# Tuning a minibinder against an Acinetobacter glutamine amidotransferase domain

The target is a type 1 glutamine amidotransferase domain-containing protein from Acinetobacter.

Target sequence: MAATSIKILMIITSQATMGTSTHPTGVWLEELTTPYYAFKDQNVEVDIASIQGGQIPVDPNSEQAAEKDPISVERFLKDPAAIAKVKSSLKIDQLSAQSYDAIFLPGGHGTMWDLPTSQLLAKLLSSAWQQGKVLAAVCHGPVGLINVKDSLGQAVVKGRHVSAFSNTEEVAAGLDKTVPFFIGRPLA

Starting minibinder: GESLAERVAEADELYDETRRSGPPDAEVFLQLRRLVEAAMRGEAEESDDDDDDERGEPLVVLSRDPDDPSRVTLGLAPLDAFLDALRR

Here is the predicted structure of the unmutated complex.
Amino acid sequence: MAATSIKILMIITSQATMGTSTHPTGVWLEELTTPYYAFKDQNVEVDIASIQGGQIPVDPNSEQAAEKDPISVERFLKDPAAIAKVKSSLKIDQLSAQSYDAIFLPGGHGTMWDLPTSQLLAKLLSSAWQQGKVLAAVCHGPVGLINVKDSLGQAVVKGRHVSAFSNTEEVAAGLDKTVPFFIGRPLA
Amino acid sequence: GESLAERVAEADELYDETRRSGPPDAEVFLQLRRLVEAAMRGEAEESDDDDDDERGEPLVVLSRDPDDPSRVTLGLAPLDAFLDALRR
Repeated sequence: MAATSIKILMIITSQATMGTSTHPTGVWLEELTTPYYAFKDQNVEVDIASIQGGQIPVDPNSEQAAEKDPISVERFLKDPAAIAKVKSSLKIDQLSAQSYDAIFLPGGHGTMWDLPTSQLLAKLLSSAWQQGKVLAAVCHGPVGLINVKDSLGQAVVKGRHVSAFSNTEEVAAGLDKTVPFFIGRPLA
Repeated sequence: GESLAERVAEADELYDETRRSGPPDAEVFLQLRRLVEAAMRGEAEESDDDDDDERGEPLVVLSRDPDDPSRVTLGLAPLDAFLDALRR
């Protein structure tokens, strides 16, 4: 049925060094692998892209320092299909927001240099937002939302007050009881 | 490895470094910084035992109220709740 046709685009930093230095950086590996396998295990179709396409830089500190989900990192390192997607990522200038139900931005220190400054990312995410798509991010990934504009050219995140909620019931009670997105059931 | 608090502190320094080459709206930058801090604080306060928590960091989710397009929902959701909502 149509439920198995959900498609998510993950957009990841292409920044391999801390600014103009030679100090390596990139995506924080578990912030890619945790959501990737959560999506795949729910039969969600996932495309992996980066600002520049091609090989996604991985912060070397994150390959051995998975704090929250070392199992997903270990799974990734033994998964040739997933590794291939990270080595040969799609380039965002080749993508259309219309093809996706949601766009997801993982974190990592590299994001601080390219996600907030990429005009191509801003254009793609603004198109997705204006088409009613869901935008999501984790850790440092929210910096990619800084230039998302509505149809009036206004930043959609400007002036928003955010409360942290720890579970679905708190989200439903505190944010918007009419928003179906946050009324879903916990897993299991 | 780095703790979550150390990663947030490094993010704050990187925010300051990238403002000169990034978007000109400092208020939007500060709102996103507060959003990152809220996400990290909620995760730290909720997890007493990191070894048992397989949910990962909460997602920052930006969506619209379907009944009022002028209302933007900006919230934190567990990854599992996000997926369940998308499938509905």

All structures and binding effects described here come from computation, not experiment.

## The third helix and first strand

Round 1 makes the substitution L83A in the binder's third helix, where Leu83 rests against the target's Ala38 and Phe39. The predicted verdict is an impaired binder. The variant cannot be placed reliably on the target, perhaps because alanine is too short to cover that hydrophobic patch.

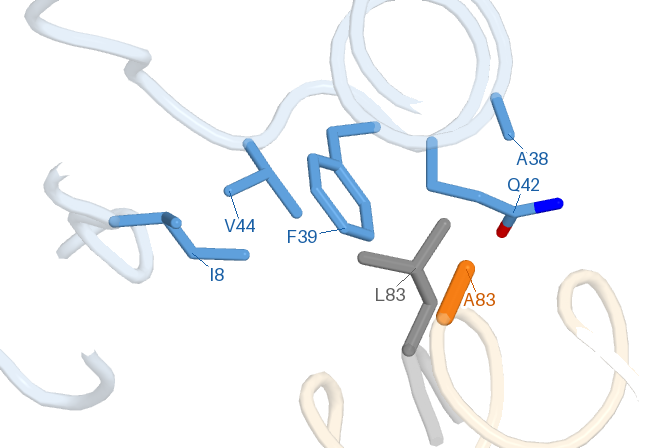
L83A near target Ala38 and Phe39, with the old side chain gray, the new one orange and target residues blue. In every panel, a dashed line is a polar contact in that particular model; a bond that most other predictions lack is treated as absent in the text.

Round 2 tries V61D in the binder's first strand, where Val61 only grazes target Val134, Leu135 and Ala136. Honestly, the mutant looks like a step backward in the prediction. No trustworthy pose emerges. The binder residues on either side hydrogen-bond to the target's strand, and a charge probably sits badly in so nonpolar a pairing.

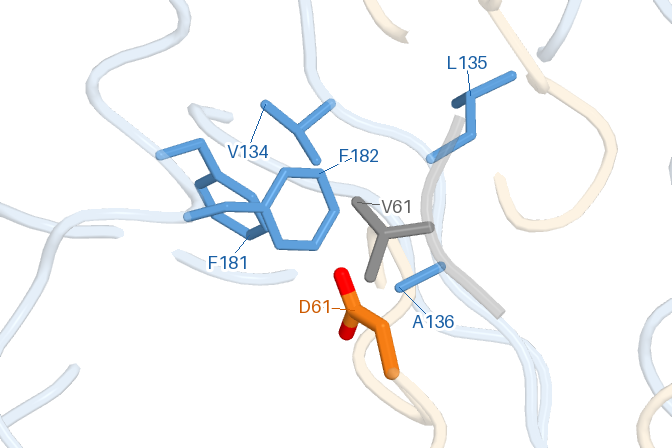
V61D laid onto the earlier design's pose, beside target Val134, Leu135 and Ala136.

## The second helix and its neighbours

Round 3 combines F29L and M40F in the binder's second helix. Phe29 contacts target Pro116 and Ile146, while Met40 contacts target Cys139. This form is predicted to grip less tightly. Its placement is uncertain and the substitutions cannot be separated, so the starting design remains the running best.

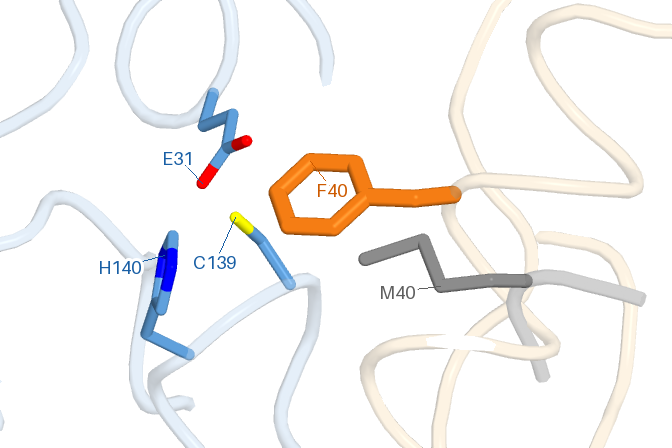
M40F near target Glu31, Cys139 and His140.

Round 4 introduces P24V in the loop before that helix, where the proline makes no lasting contact. P24V is a predicted gain for binding and is carried forward. Val24 reaches target Ile146, and the binder resettles: its Thr18 meets target Pro116, its Asp25 meets Lys158, and its Met40 trades Cys139 for His140. Both the added hydrophobic contact and a less constrained backbone could contribute.

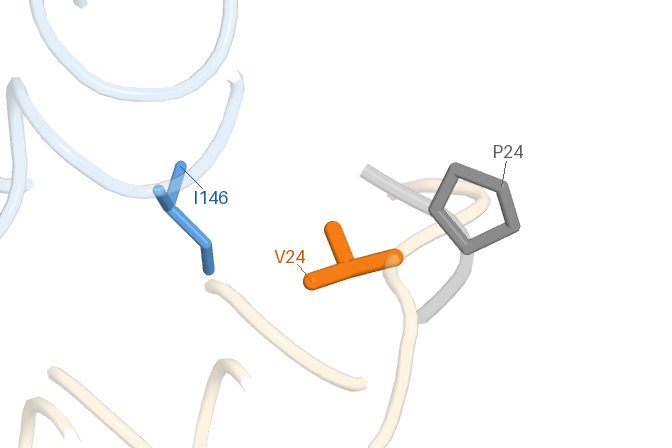
P24V beside target Ile146.

Round 5 pairs E46A in the binder's second helix with T73R in its second strand. Glu46 has no regular partner, and Thr73 just brushes target Ser163. Predicted affinity goes up, and both are carried forward. Neither new residue engages the target consistently, and as the binder moves, its Asp25 and Val28 lose touch with target Lys158 and Val157, respectively. The contacts do not explain this gain.

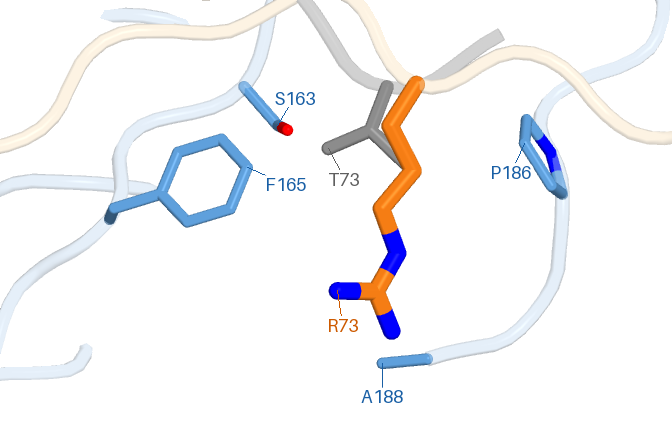
T73R near target Ser163, Phe165 and Pro186.

Round 6 applies F29L and R73V. By now binder Phe29 leans on target Ile146, and Arg73 has no stable partner. Modelled binding is up against the running best, so both stay. Leu29 keeps the Ile146 contact, Val73 finds target Phe182, and the pose adjusts to bring binder Leu14 against target His140. Valine suits a strand and an aromatic neighbour, though the credit cannot be divided. Since leucine is tolerated at 29 here, M40F becomes the likelier culprit in round 3, albeit on a different background.

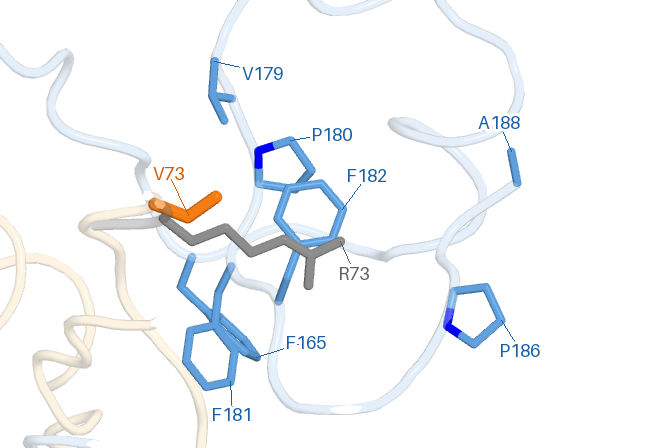
R73V near target Phe165, Phe181 and Phe182.

## The hairpin loop and first helix

Round 7 places P66E in the loop between the binder's strands, where Pro66 stays clear of the target. The computed verdict is an equivalent binder, and the substitution is not kept. Glu66 finds no partner either. In the altered pose, binder Ala77 gains target Phe165 while binder Val73 loses Phe182, changes that may cancel out.

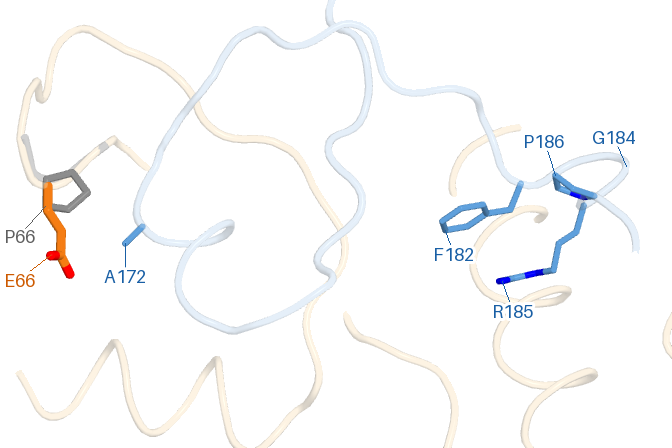
P66E near target Phe182, Arg185 and Pro186.

Round 8 tests L14F in the binder's first helix, where Leu14 nestles among target His109, Met112, Trp113 and His140. The mutant looks like a step backward in the model. Phe14 keeps Met112 and reaches Val143 but gives up the rest, and binder Thr18 loses its hydrogen bond to the Met112 backbone. The ring is probably too bulky to let the helix lie close.

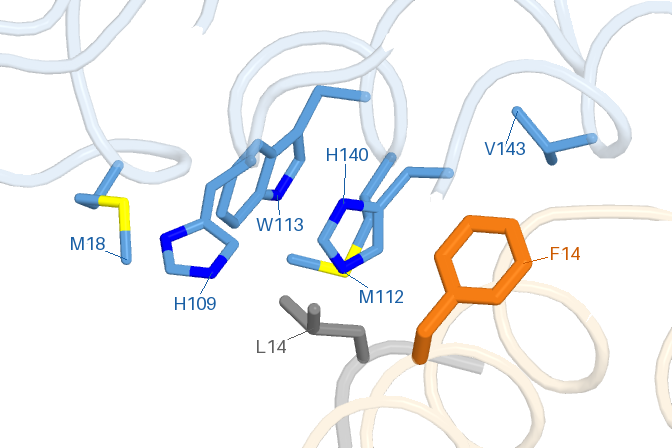
L14F among target His109, Met112, Trp113, His140 and Val143.

Round 9 makes S21R farther along that helix, where the serine only skims target Trp113. This form is expected to grip more tightly and becomes the running best. Arg21 lies against Trp113 and hydrogen-bonds to the backbone of target Met112. Its length likely lets it cover the ring while delivering a donor to a carbonyl beyond serine's reach.

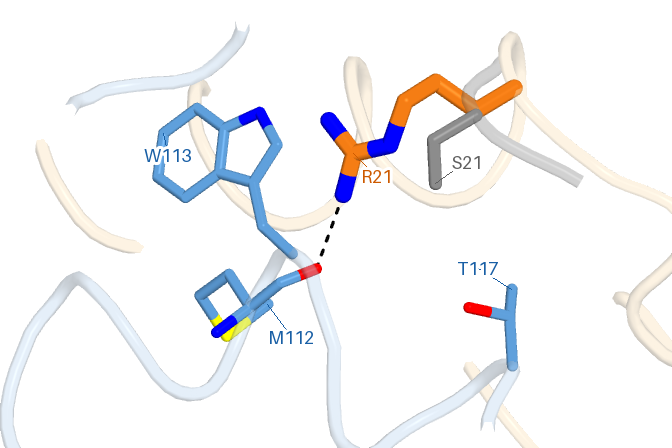
S21R beside target Met112, Trp113 and Thr117.

## Positions around the interface

Round 10 reverses a charge with E37R in the binder's second helix, where Glu37 has no persistent contact. E37R is binding-neutral in the prediction and is left behind. Binder Val61 and Ala77 lose touch with target Phe181, but Arg37 itself remains unpartnered, which may be why its charge matters little.

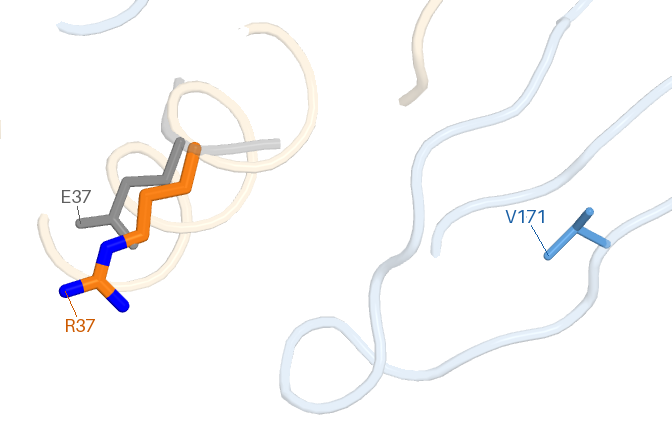
E37R near target Val171.

Round 11 brings G42A to the same helix, at a glycine that does not engage the target. Predicted affinity rises, and the alanine is carried forward. It makes no regular contact itself, though binder Gln31 now meets target Gly159. Alanine favors a helix more than glycine does, so the benefit may come from steadying the binder.

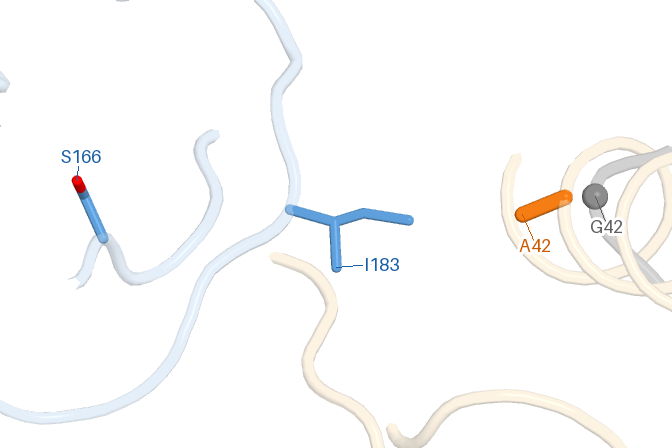
G42A near target Ser166 and Ile183.

Round 12 combines D49Q in the binder's second helix with A81G in its third. Asp49 has no consistent partner, and Ala81 lightly brushes target Arg185. Computed binding is flat against the running best, and neither is kept. The new residues stay off the target, consistent with peripheral roles, although the contact between binder Gln31 and target Gly159 lapses.

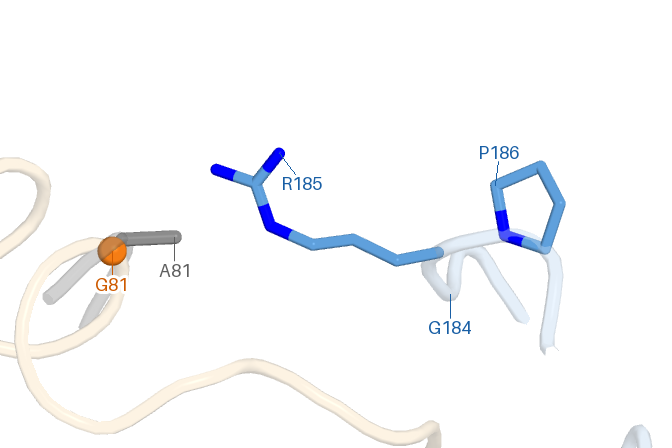
A81G near target Gly184, Arg185 and Pro186.

## The strand pairing

Round 13 tries E57M and L62V. In a binder loop, Glu57 touches target Val138 and sits near the like-charged Glu31. In the first strand, Leu62 contacts target Trp129, Leu135 and Val156 and pairs with the Leu135 backbone. The predicted verdict is an impaired binder. The pose changes, and Met57 spreads over target Glu31, Thr34, Pro35 and Val138. Val62 keeps the backbone bond and Trp129 but loses side-chain contact with Leu135 and Val156, which may outweigh any relief from charge repulsion.

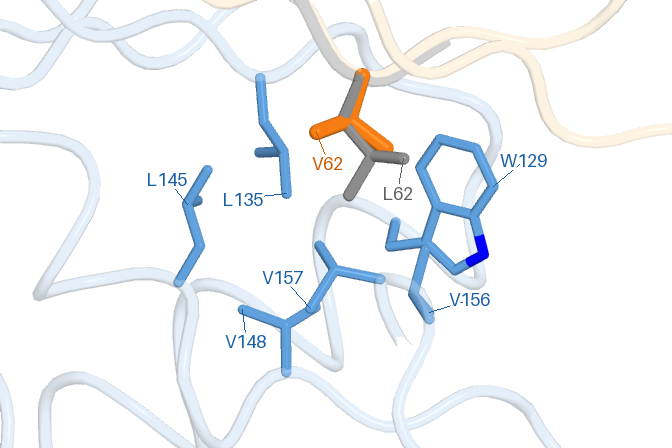
L62V among target Trp129, Leu135 and Val156.

Round 14 combines L62V with L76V in the binder's second strand, where Leu76 loosely borders target Ser163, Ala164, Phe165, Phe181 and Phe182. This mutant looks like a step backward in the prediction. Val76 gains a backbone hydrogen bond with Ser163 and contact with Ala164, but Val62 again falls short of Leu135 and Val156. The repetition suggests that position 62 needs leucine's reach, though L62V is never tested alone.

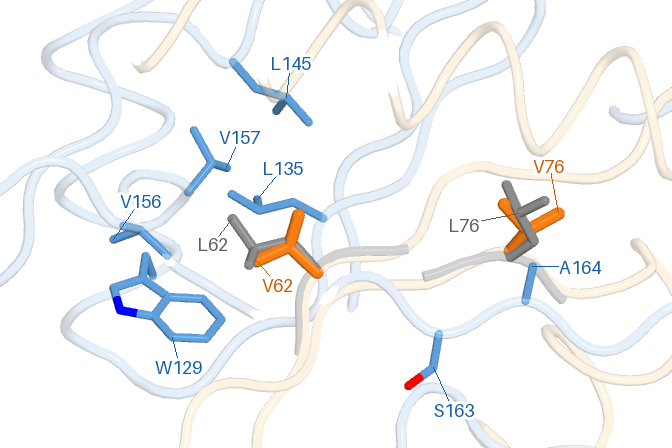
L62V and L76V near target Trp129, Leu135, Val156, Ser163 and Ala164.

## The flanking helices

Round 15 makes D84E in the binder's third helix, where Asp84 holds no lasting contact. This form is predicted to grip just as tightly and is not adopted. Glu84 is equally unengaged, as one might expect from lengthening a peripheral side chain without changing its charge.

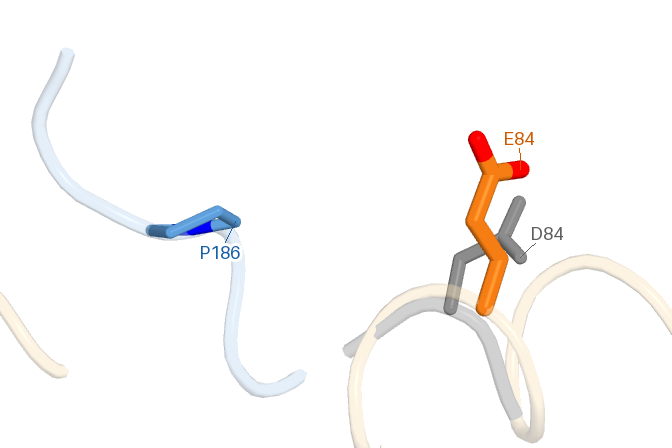
D84E near target Pro186.

Round 16 pairs D25F with L86M. In the loop before the binder's second helix, Asp25 forms a salt bridge with target Lys158, while Leu86 in the third helix sits among target Ile6, Ile8, Ala102 and Val134. The pair is a large predicted loss for binding. No dependable pose is found. Phenylalanine cannot make the salt bridge, and flexible methionine may fit the pocket less well, but either or both could be responsible.

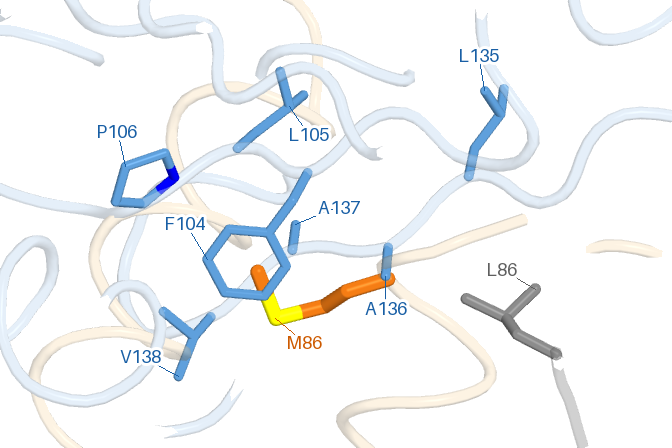
L86M laid onto the earlier design's pose, with target Phe104, Leu135 and Ala136.

Round 17 puts E10V and Y15K into the binder's first helix. Glu10 hydrogen-bonds to target His109, and Tyr15 rests on target Met112. Predicted affinity falls sharply. Val10 touches His109, Met112 and His140 but cannot make that hydrogen bond, and Lys15 finds no partner. The binder shifts, and its Leu14 loses both histidines. Together the substitutions probably unseat the helix.

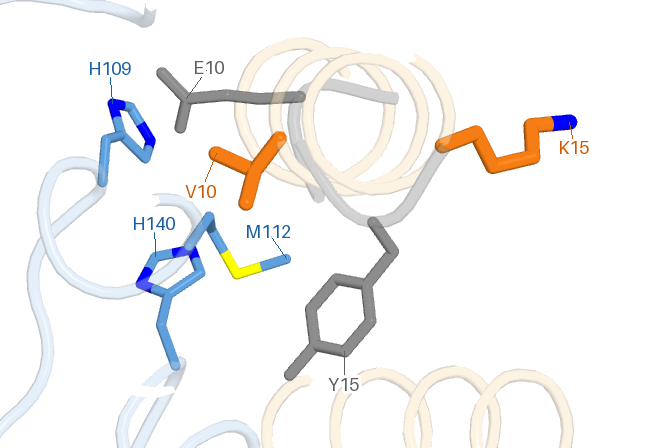
E10V and Y15K near target His109, Met112 and His140, with the old binder laid onto the new pose.

## What this target wants

The overall best is the round 11 design, which differs from the start by S21R, P24V, F29L, G42A, E46A and T73V. It is predicted to bind far better than the start, with a confidently modelled interface.

Final sequence: GESLAERVAEADELYDETRRRGPVDAEVLLQLRRLVEAAMRAEAEASDDDDDDERGEPLVVLSRDPDDPSRVVLGLAPLDAFLDALRR

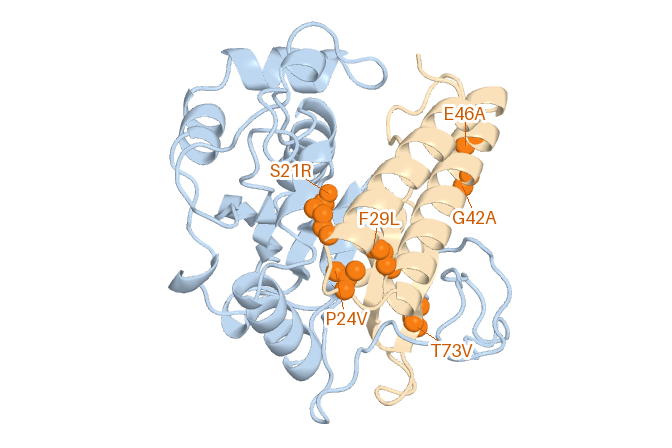
The final complex, with the target pale blue, the binder pale orange and side chains that differ from the start as orange spheres.

The predictions favor a nonpolar binder strand paired with the target's backbone at Leu135 and Ala137, through binder Leu62 and Val60. Leucine at 62 also reaches target Trp129 and Val156. On one side, binder Leu79, Phe82, Leu83 and Leu86 cover the hydrophobic surface running from target Phe39 to Ile8 and Val134. On the other, binder Val24, Val28, Leu29 and Leu32 surround target Ile146 with aliphatic side chains.

Along the binder's first helix, the models favor leucine at 14 and a long hydrogen-bond donor, arginine, at 21, both facing the target's Met112 region. Glu10 at target His109, Tyr15 at Met112 and Asp25 at Lys158 look worth preserving, though each was changed only as part of a pair. Helix-friendly alanine is favored at binder position 42, while the changes tried at 37, 49, 66, 81 and 84 make little predicted difference.

The predictions argue against a negative charge at binder position 61, an aromatic ring at 14 and a shortened side chain at 83. Less certainly, they also disfavor valine at 62 and phenylalanine at 40.